The target is large ribosomal subunit protein uL13.

Target sequence: MPTYTPKAGDTTRSWYVIDASDVVLGRLASAAATLLRGKHKPTFTPNVDGGDFVIVINADKIAVSGDKLTKKFAYRHSGYPGGLRKRTIGELLEKHPTRVVENAIIGMLPHNKLGRQIQKKLKVYAGPDHPHAAQQPIPFEIKQVAQ

Starting binder: DDEEFLDFLFELAAELLELIEEDKDDEDIYEMYYETIDRYFEKAKKVIEKVKDEDDKEYYQELAEKLEEIYKKLQQ

Computed backbone of the complex, before any changes:
Amino acid sequence: MPTYTPKAGDTTRSWYVIDASDVVLGRLASAAATLLRGKHKPTFTPNVDGGDFVIVINADKIAVSGDKLTKKFAYRHSGYPGGLRKRTIGELLEKHPTRVVENAIIGMLPHNKLGRQIQKKLKVYAGPDHPHAAQQPIPFEIKQVAQ
Amino acid sequence: DDEEFLDFLFELAAELLELIEEDKDDEDIYEMYYETIDRYFEKAKKVIEKVKDEDDKEYYQELAEKLEEIYKKLQQ
Repeated sequence: MPTYTPKAGDTTRSWYVIDASDVVLGRLASAAATLLRGKHKPTFTPNVDGGDFVIVINADKIAVSGDKLTKKFAYRHSGYPGGLRKRTIGELLEKHPTRVVENAIIGMLPHNKLGRQIQKKLKVYAGPDHPHAAQQPIPFEIKQVAQ
Repeated sequence: DDEEFLDFLFELAAELLELIEEDKDDEDIYEMYYETIDRYFEKAKKVIEKVKDEDDKEYYQELAEKLEEIYKKLQQ
């Protein structure tokens, strides 16, 4: 457990919980990354970790929509020399749902020391339960545009 | 390992491209999509150079080109 020392500007960190059930992976990942980075706050500074903690539950029930575009391209190249070794996100989700969701979110964070600090505030769970009730996490609803 | 990572990157980039069309009215999320797609293409190009099989490398290069064409069209 690190000793917490607030940075100048004294950011109060909230805890959010996002239910991944039937949420499109890219939308969930962008919302989670926004909260983790603190881009939703008027005090956001790109070189300071002023973001919040994010809990994701039901990662095993996340929806995906991007495989149509890449599957269409892979179909066109199905006779490609050297063999096609395409894996879909759907296939990866069956094996490692928490890892896929984690990687999607982490991929939207900075790829430096700051990003590695930020990702420590991310907690992803395959099922509906998590151990952070004491933090009184705020349910976060992801907006979705109707078809 | 590198090919699995490329498959993941391109699948997520393609999903974000589809979401840009669907979520056009949310400017803040829109900006996040563009920033992430830019980063994914930059990273994918570096990983593609590590691909040992030249036919697989060419496949990923062509895929990147096609997705970038779609991306540029959306940026108008």

All structures and binding outcomes here are computed predictions, not measurements.

The first trial is Y59L, in the binder's third helix, where Tyr59 lies against the target's Phe73, His77 and Leu84. Can leucine take its place? Predicted binding is weaker, and the starting design remains the parent sequence. The variant cannot be placed reliably on the target, perhaps because leucine lacks the ring's reach and broad face.

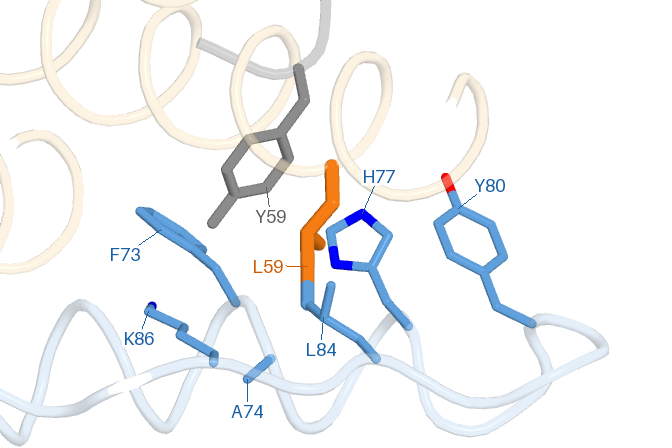
Y59L near the target's Phe73, His77 and Leu84, with the old side chain gray, the new one orange and target residues blue. Throughout, dashed lines are the polar contacts of just the one model drawn; a bond that most other predictions lack is treated as absent in the text.

Glu15, in the binder's first helix, touches the target's Val24 and Gly66 and hydrogen-bonds to the backbone of Leu25, Gly26 and Ser65. What does E15R do? The variant ranks worse, and its position on the target is uncertain. Glutamate can accept hydrogen bonds from backbone NH groups, a role arginine probably cannot fill.

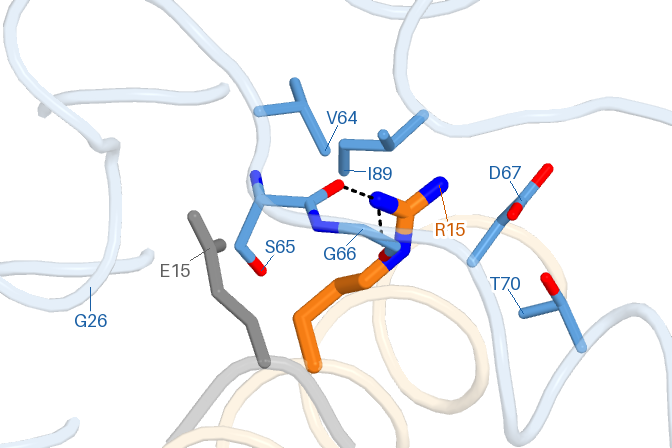
E15R with the target's Gly26, Ser65 and Gly66.

In the third helix, the binder's Glu62 contacts the target's Phe73 and hydrogen-bonds to His77. Does shortening it with E62D matter? Predicted binding is essentially unchanged, and the substitution is not kept. Asp62 only grazes the target's Tyr80, so the original contacts appear to contribute little.

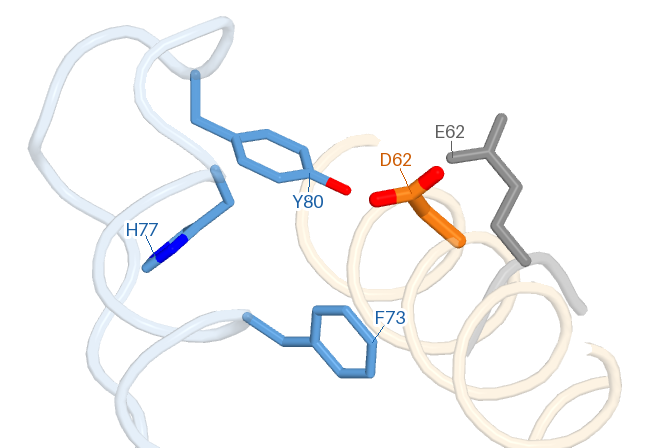
E62D with the target's Phe73, His77 and Tyr80.

Thr36, in the binder's second helix, rests against the target's Met108. How does T36D fare? Predicted affinity decreases sharply, and no dependable binding mode emerges. A likely reason is the cost of stripping water from a charged group beside a nonpolar methionine.

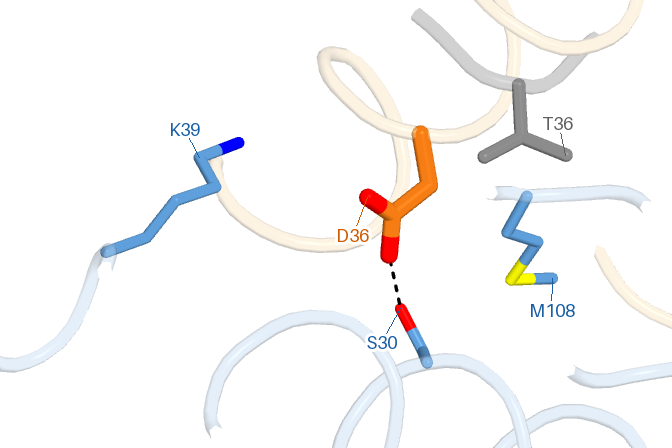
T36D with the target's Ser30, Lys39 and Met108.

The next trial pairs L12M with D23E. The binder's Leu12, in the first helix, touches the target's Ala104, while Asp23, in the following loop, forms a salt bridge with Arg27. What happens when both change? Predicted binding is stronger, and this becomes the parent sequence. Met12 reaches the target's Leu25 as well as Ala104, Glu23 makes no lasting contact, and the binder's Leu17 now meets Leu69. Flexible methionine may fill the nonpolar patch better, but neither substitution is tested alone.

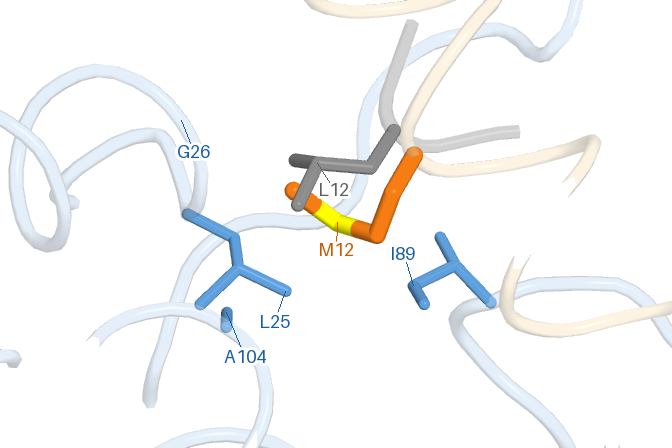
L12M with the target's Leu25 and Ala104.

The binder's Glu11, in the first helix, hydrogen-bonds to the target's Thr70, forms a salt bridge with Lys86 and touches Thr88 and Ile89. What follows from the neutral amide of E11Q? This version is predicted to bind worse. Gln11 retains only Ile89, and the binder's Glu4 loses its salt bridge to Arg87. Glutamine seems unable to maintain this set of polar contacts.

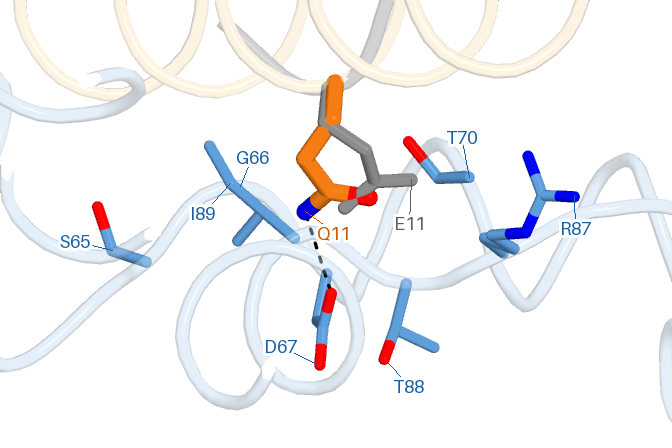
E11Q with the target's Thr70, Thr88 and Ile89.

In the binder, Leu19 of the first helix lies against the target's Gly26 and Arg27, and loop residue Asp25 pairs with the charge of Arg27. How do L19M and D25P do together? The pair ranks worse. Met19 keeps the same partners, but Pro25 holds none, and the binder's Glu15 loses Val24 and its bond to the Leu25 backbone. The missing salt bridge or a stiffer loop could be responsible, though methionine may share the blame.

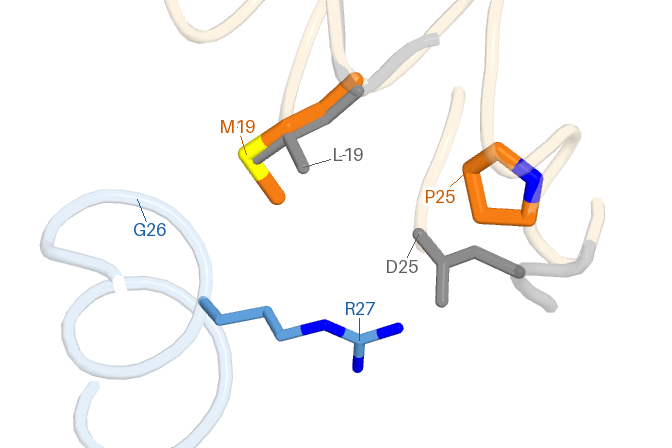
L19M and D25P with the target's Gly26 and Arg27.

Phe8, in the binder's first helix, sits against the target's Val100, Asn103 and Ala104. What is the effect of the larger ring in F8W? Predicted binding is much weaker. Trp8 keeps those neighbors and adds Leu92, but the binder's Glu4 loses its salt bridge to Arg87 and Asp7 leaves Lys86. The extra bulk may displace the start of the helix, outweighing the added contact.

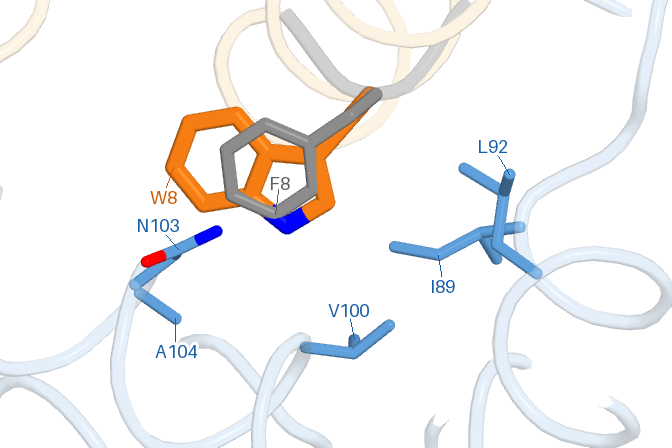
F8W with the target's Leu92, Val100, Asn103 and Ala104.

T36R puts a positive charge where the binder's Thr36 meets the target's Met108. What is the result? The design ranks far worse and has no well-defined placement. With both charges faring badly, this spot probably prefers a compact, uncharged side chain.

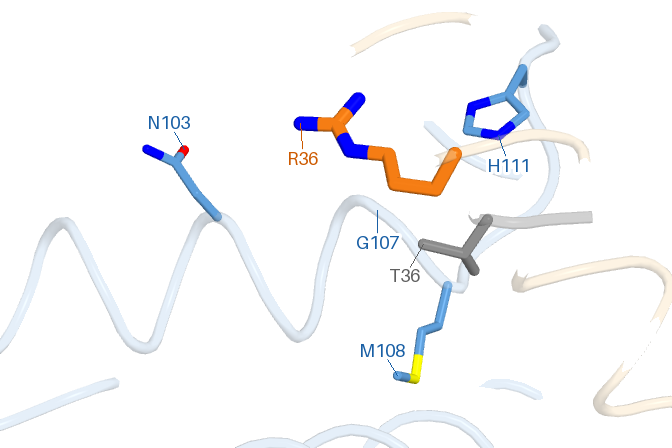
T36R with the target's Gly107, Met108 and His111.

Near the start of the binder's first helix, Glu4 touches the target's Arg87 and Leu92 and forms salt bridges with Arg87 and Lys95. How does E4Q compare? Predicted affinity decreases. Gln4 still touches Arg87 and Leu92, but without the salt bridges. Elsewhere, the binder's Tyr59 and Glu62 leave Phe73, while Glu18, Glu23 and Ile70 gain contacts. Since the shape changes little, this basic patch probably favors the negative charge.

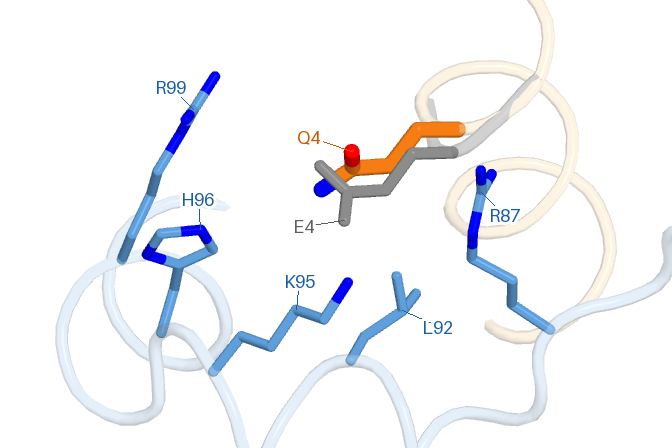
E4Q with the target's Arg87, Leu92 and Lys95.

The binder's Lys66, in the third helix, contacts the target's Phe73 and lies near the positively charged Arg76. What does K66I bring? Predicted affinity increases, making this the new parent sequence. Ile66 meets Phe73, Tyr80 and Pro81. The binder's Glu11 and Glu15 gain hydrogen bonds to the backbone of Ile89 and Ser65, respectively, although Asp7 loses contacts and Glu15 trades Val24 for Val64. Relief of charge repulsion and a nonpolar fit against the rings could both contribute.

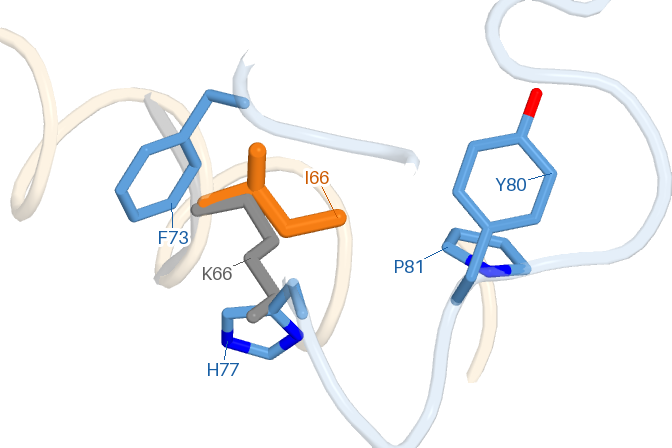
K66I with the target's Phe73, Tyr80 and Pro81, the old binder overlaid on the new pose.

The binder's Glu15 now lies against the target's Val64 and Ser65, hydrogen-bonding to the latter, while Glu62 merely skims Gly79, Tyr80 and Pro81. What comes of combining E15L and E62N? The variant is predicted to bind far worse. Leu15 only touches Ser65, and Asn62 has no persistent partner. The lost hydrogen bonds at position 15 are a plausible cause, but the two effects cannot be separated.

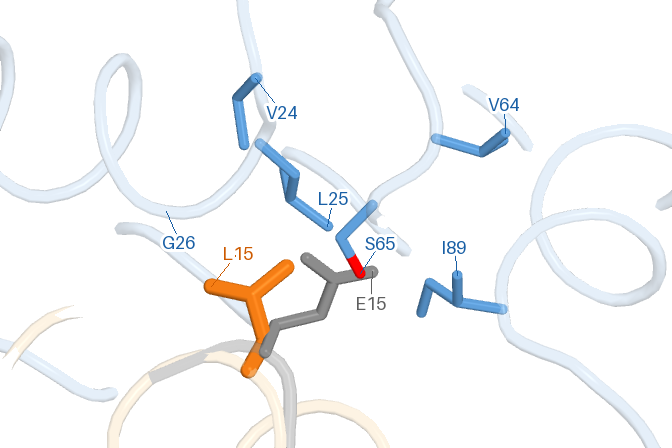
E15L with the target's Val64 and Ser65.

Leu16, in the binder's first helix, contacts the target's Met108, and Glu62 still brushes Gly79, Tyr80 and Pro81. How does L16I with E62F rank? It ranks far worse, with no trustworthy model of the complex. Isoleucine's branch near the backbone might fit poorly, or phenylalanine might crowd the target's loop, but there are no contacts to settle the matter.

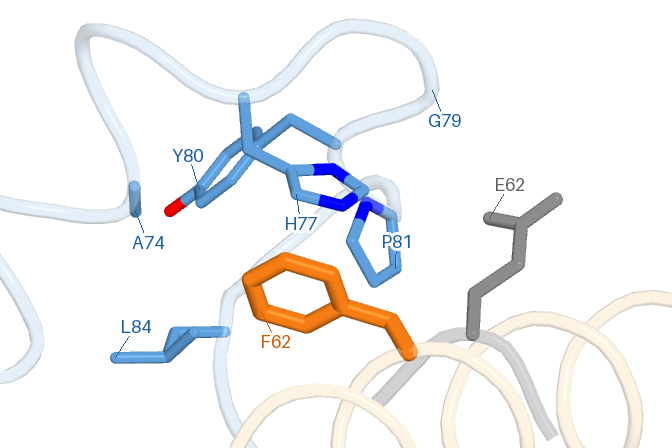
E62F with the target's His77, Tyr80 and Pro81, the variant overlaid on the earlier design's pose.

The binder's Glu11 now forms a salt bridge with the target's Arg85, touches Thr88 and bonds to the Ile89 backbone. Lys43, in the second helix, makes slight contact with His111. Do E11H and K43Q change the picture? Predicted binding stays about level, and the parent sequence is retained. His11 lies against Leu84 and Ile89, while Gln43 has no stable contact. The binder's Asp7 and Glu15 gain hydrogen bonds as Glu4 loses contacts. These shifts may offset one another, suggesting that an acid at position 11 is not always required.

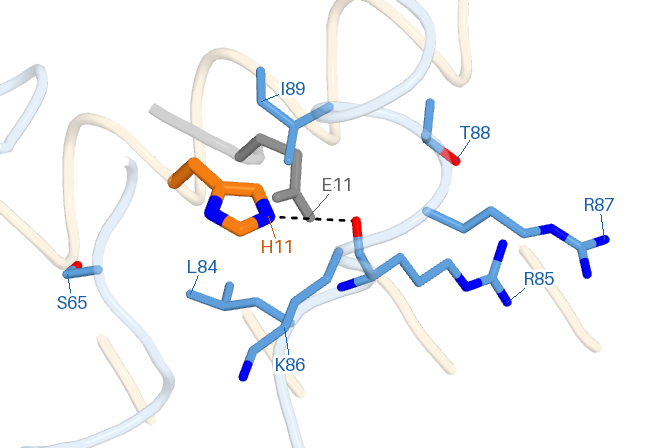
E11H with the target's Leu84, Arg85 and Ile89.

Another trial combines E15R with L19Q, replacing the binder's glutamate at the target's Val64 and Ser65 and its leucine against Gly26. What is expected? Predicted affinity decreases steeply, and the binder's placement is unresolved. Arginine presumably disrupts the hydrogen bonds, as suspected before. Polar glutamine may add to the loss, though the parent sequence also differs from that earlier trial.

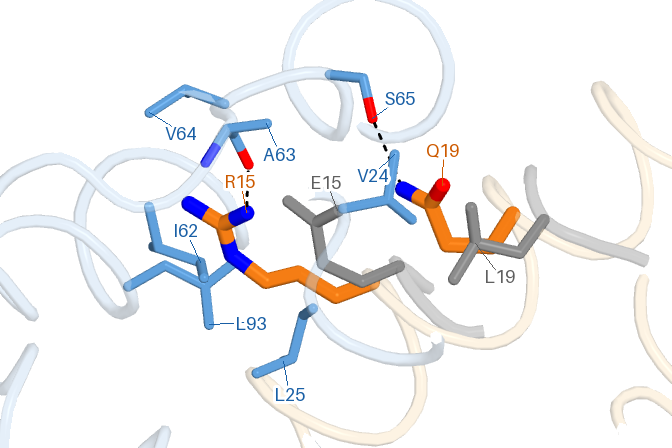
E15R and L19Q with the target's Val24, Leu25, Val64 and Ser65.

Ile29, in the binder's second helix, lightly touches the target's Ser30 and Thr34. Where does I29K lead? Predicted binding is weaker. Lys29 finds no regular partner. The binder's Glu4 loses Arg99, Glu15 loses Val64 and Ile66 loses Tyr80, while Asp7 and Glu15 gain bonds to the target's backbone. The slight local contacts do not readily explain the result.

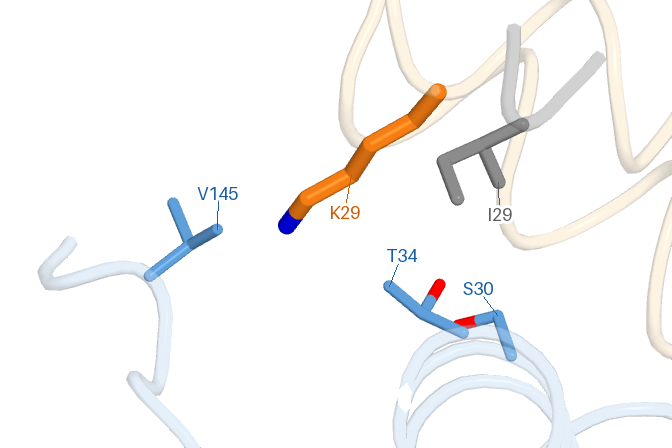
I29K with the target's Ser30 and Thr34.

In the first helix, the binder's Ala14 just reaches the target's Thr70 and Arg85. What difference does A14I make? The design is predicted to bind better and becomes the parent sequence. Ile14 settles against Arg85, the binder's Glu11 gains contact with Arg87, and Glu15 meets Ile89. Glu22 replaces Glu23 in a salt bridge to the target's Arg27. Isoleucine probably fills space that alanine leaves open beside arginine's hydrocarbon stem.

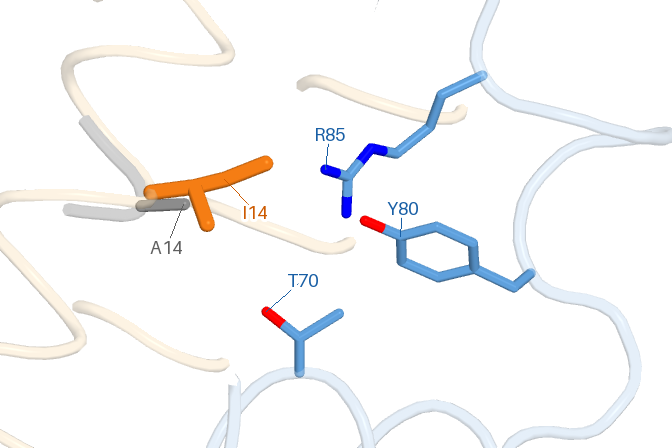
A14I with the target's Thr70, Tyr80 and Arg85.

Asp56, in the binder's third helix, forms a salt bridge with the target's Lys86. Does D56N alter predicted binding? The variant ranks about the same and is not carried forward. Asn56 touches Lys86 and hydrogen-bonds to it, which apparently makes up for the lost charge pairing.

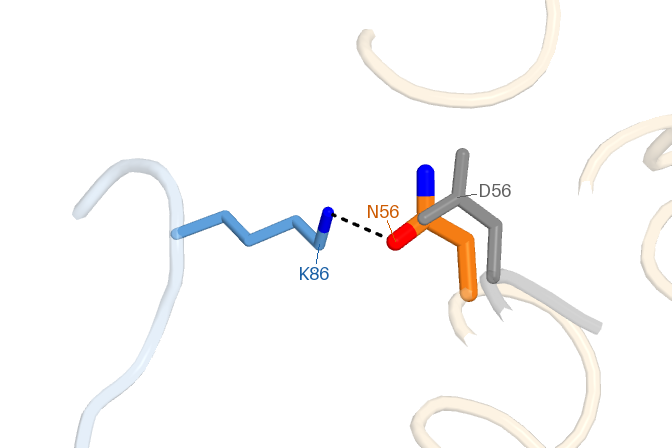
D56N with the target's Lys86.

The best design overall carries L12M, D23E, K66I and A14I. It ranks far better than the starting binder, and its interface is predicted with confidence.

Final binder: DDEEFLDFLFEMAIELLELIEEEKDDEDIYEMYYETIDRYFEKAKKVIEKVKDEDDKEYYQELAEILEEIYKKLQQ

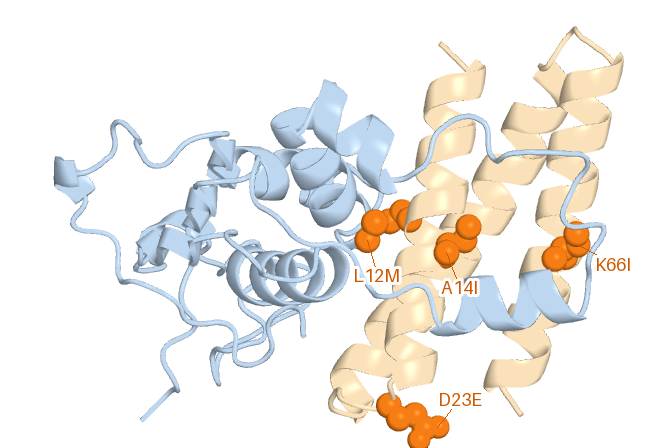
The whole final complex, with the target pale blue, the binder pale orange and side chains that differ from the start as orange spheres.

The predictions favor an interface carried mainly by the binder's first helix. Its polar anchors are an acid at position 4, facing the target's Arg87, Lys95 and Arg99, and glutamate at 15, hydrogen-bonding to Ser65. At binder position 11, glutamate does better than glutamine, although histidine is tolerated alongside K43Q. Nonpolar side chains complete the helix's face: Phe8 against the target's Val100 and Ala104, Met12 against Leu25 and Ala104, Ile14 against Arg85, and Leu16 against Met108.

Elsewhere on the binder, the predictions favor compact, uncharged Thr36 beside the target's Met108, tyrosine over leucine at 59, and isoleucine over lysine at 66, although Ile66 is not among the final complex's contacts. Asparagine at 56 and aspartate at 62 appear acceptable. The changes they disfavor include enlarging Phe8 to tryptophan, neutralizing Glu4, replacing Glu15, placing either charge at 36 and putting lysine at 29.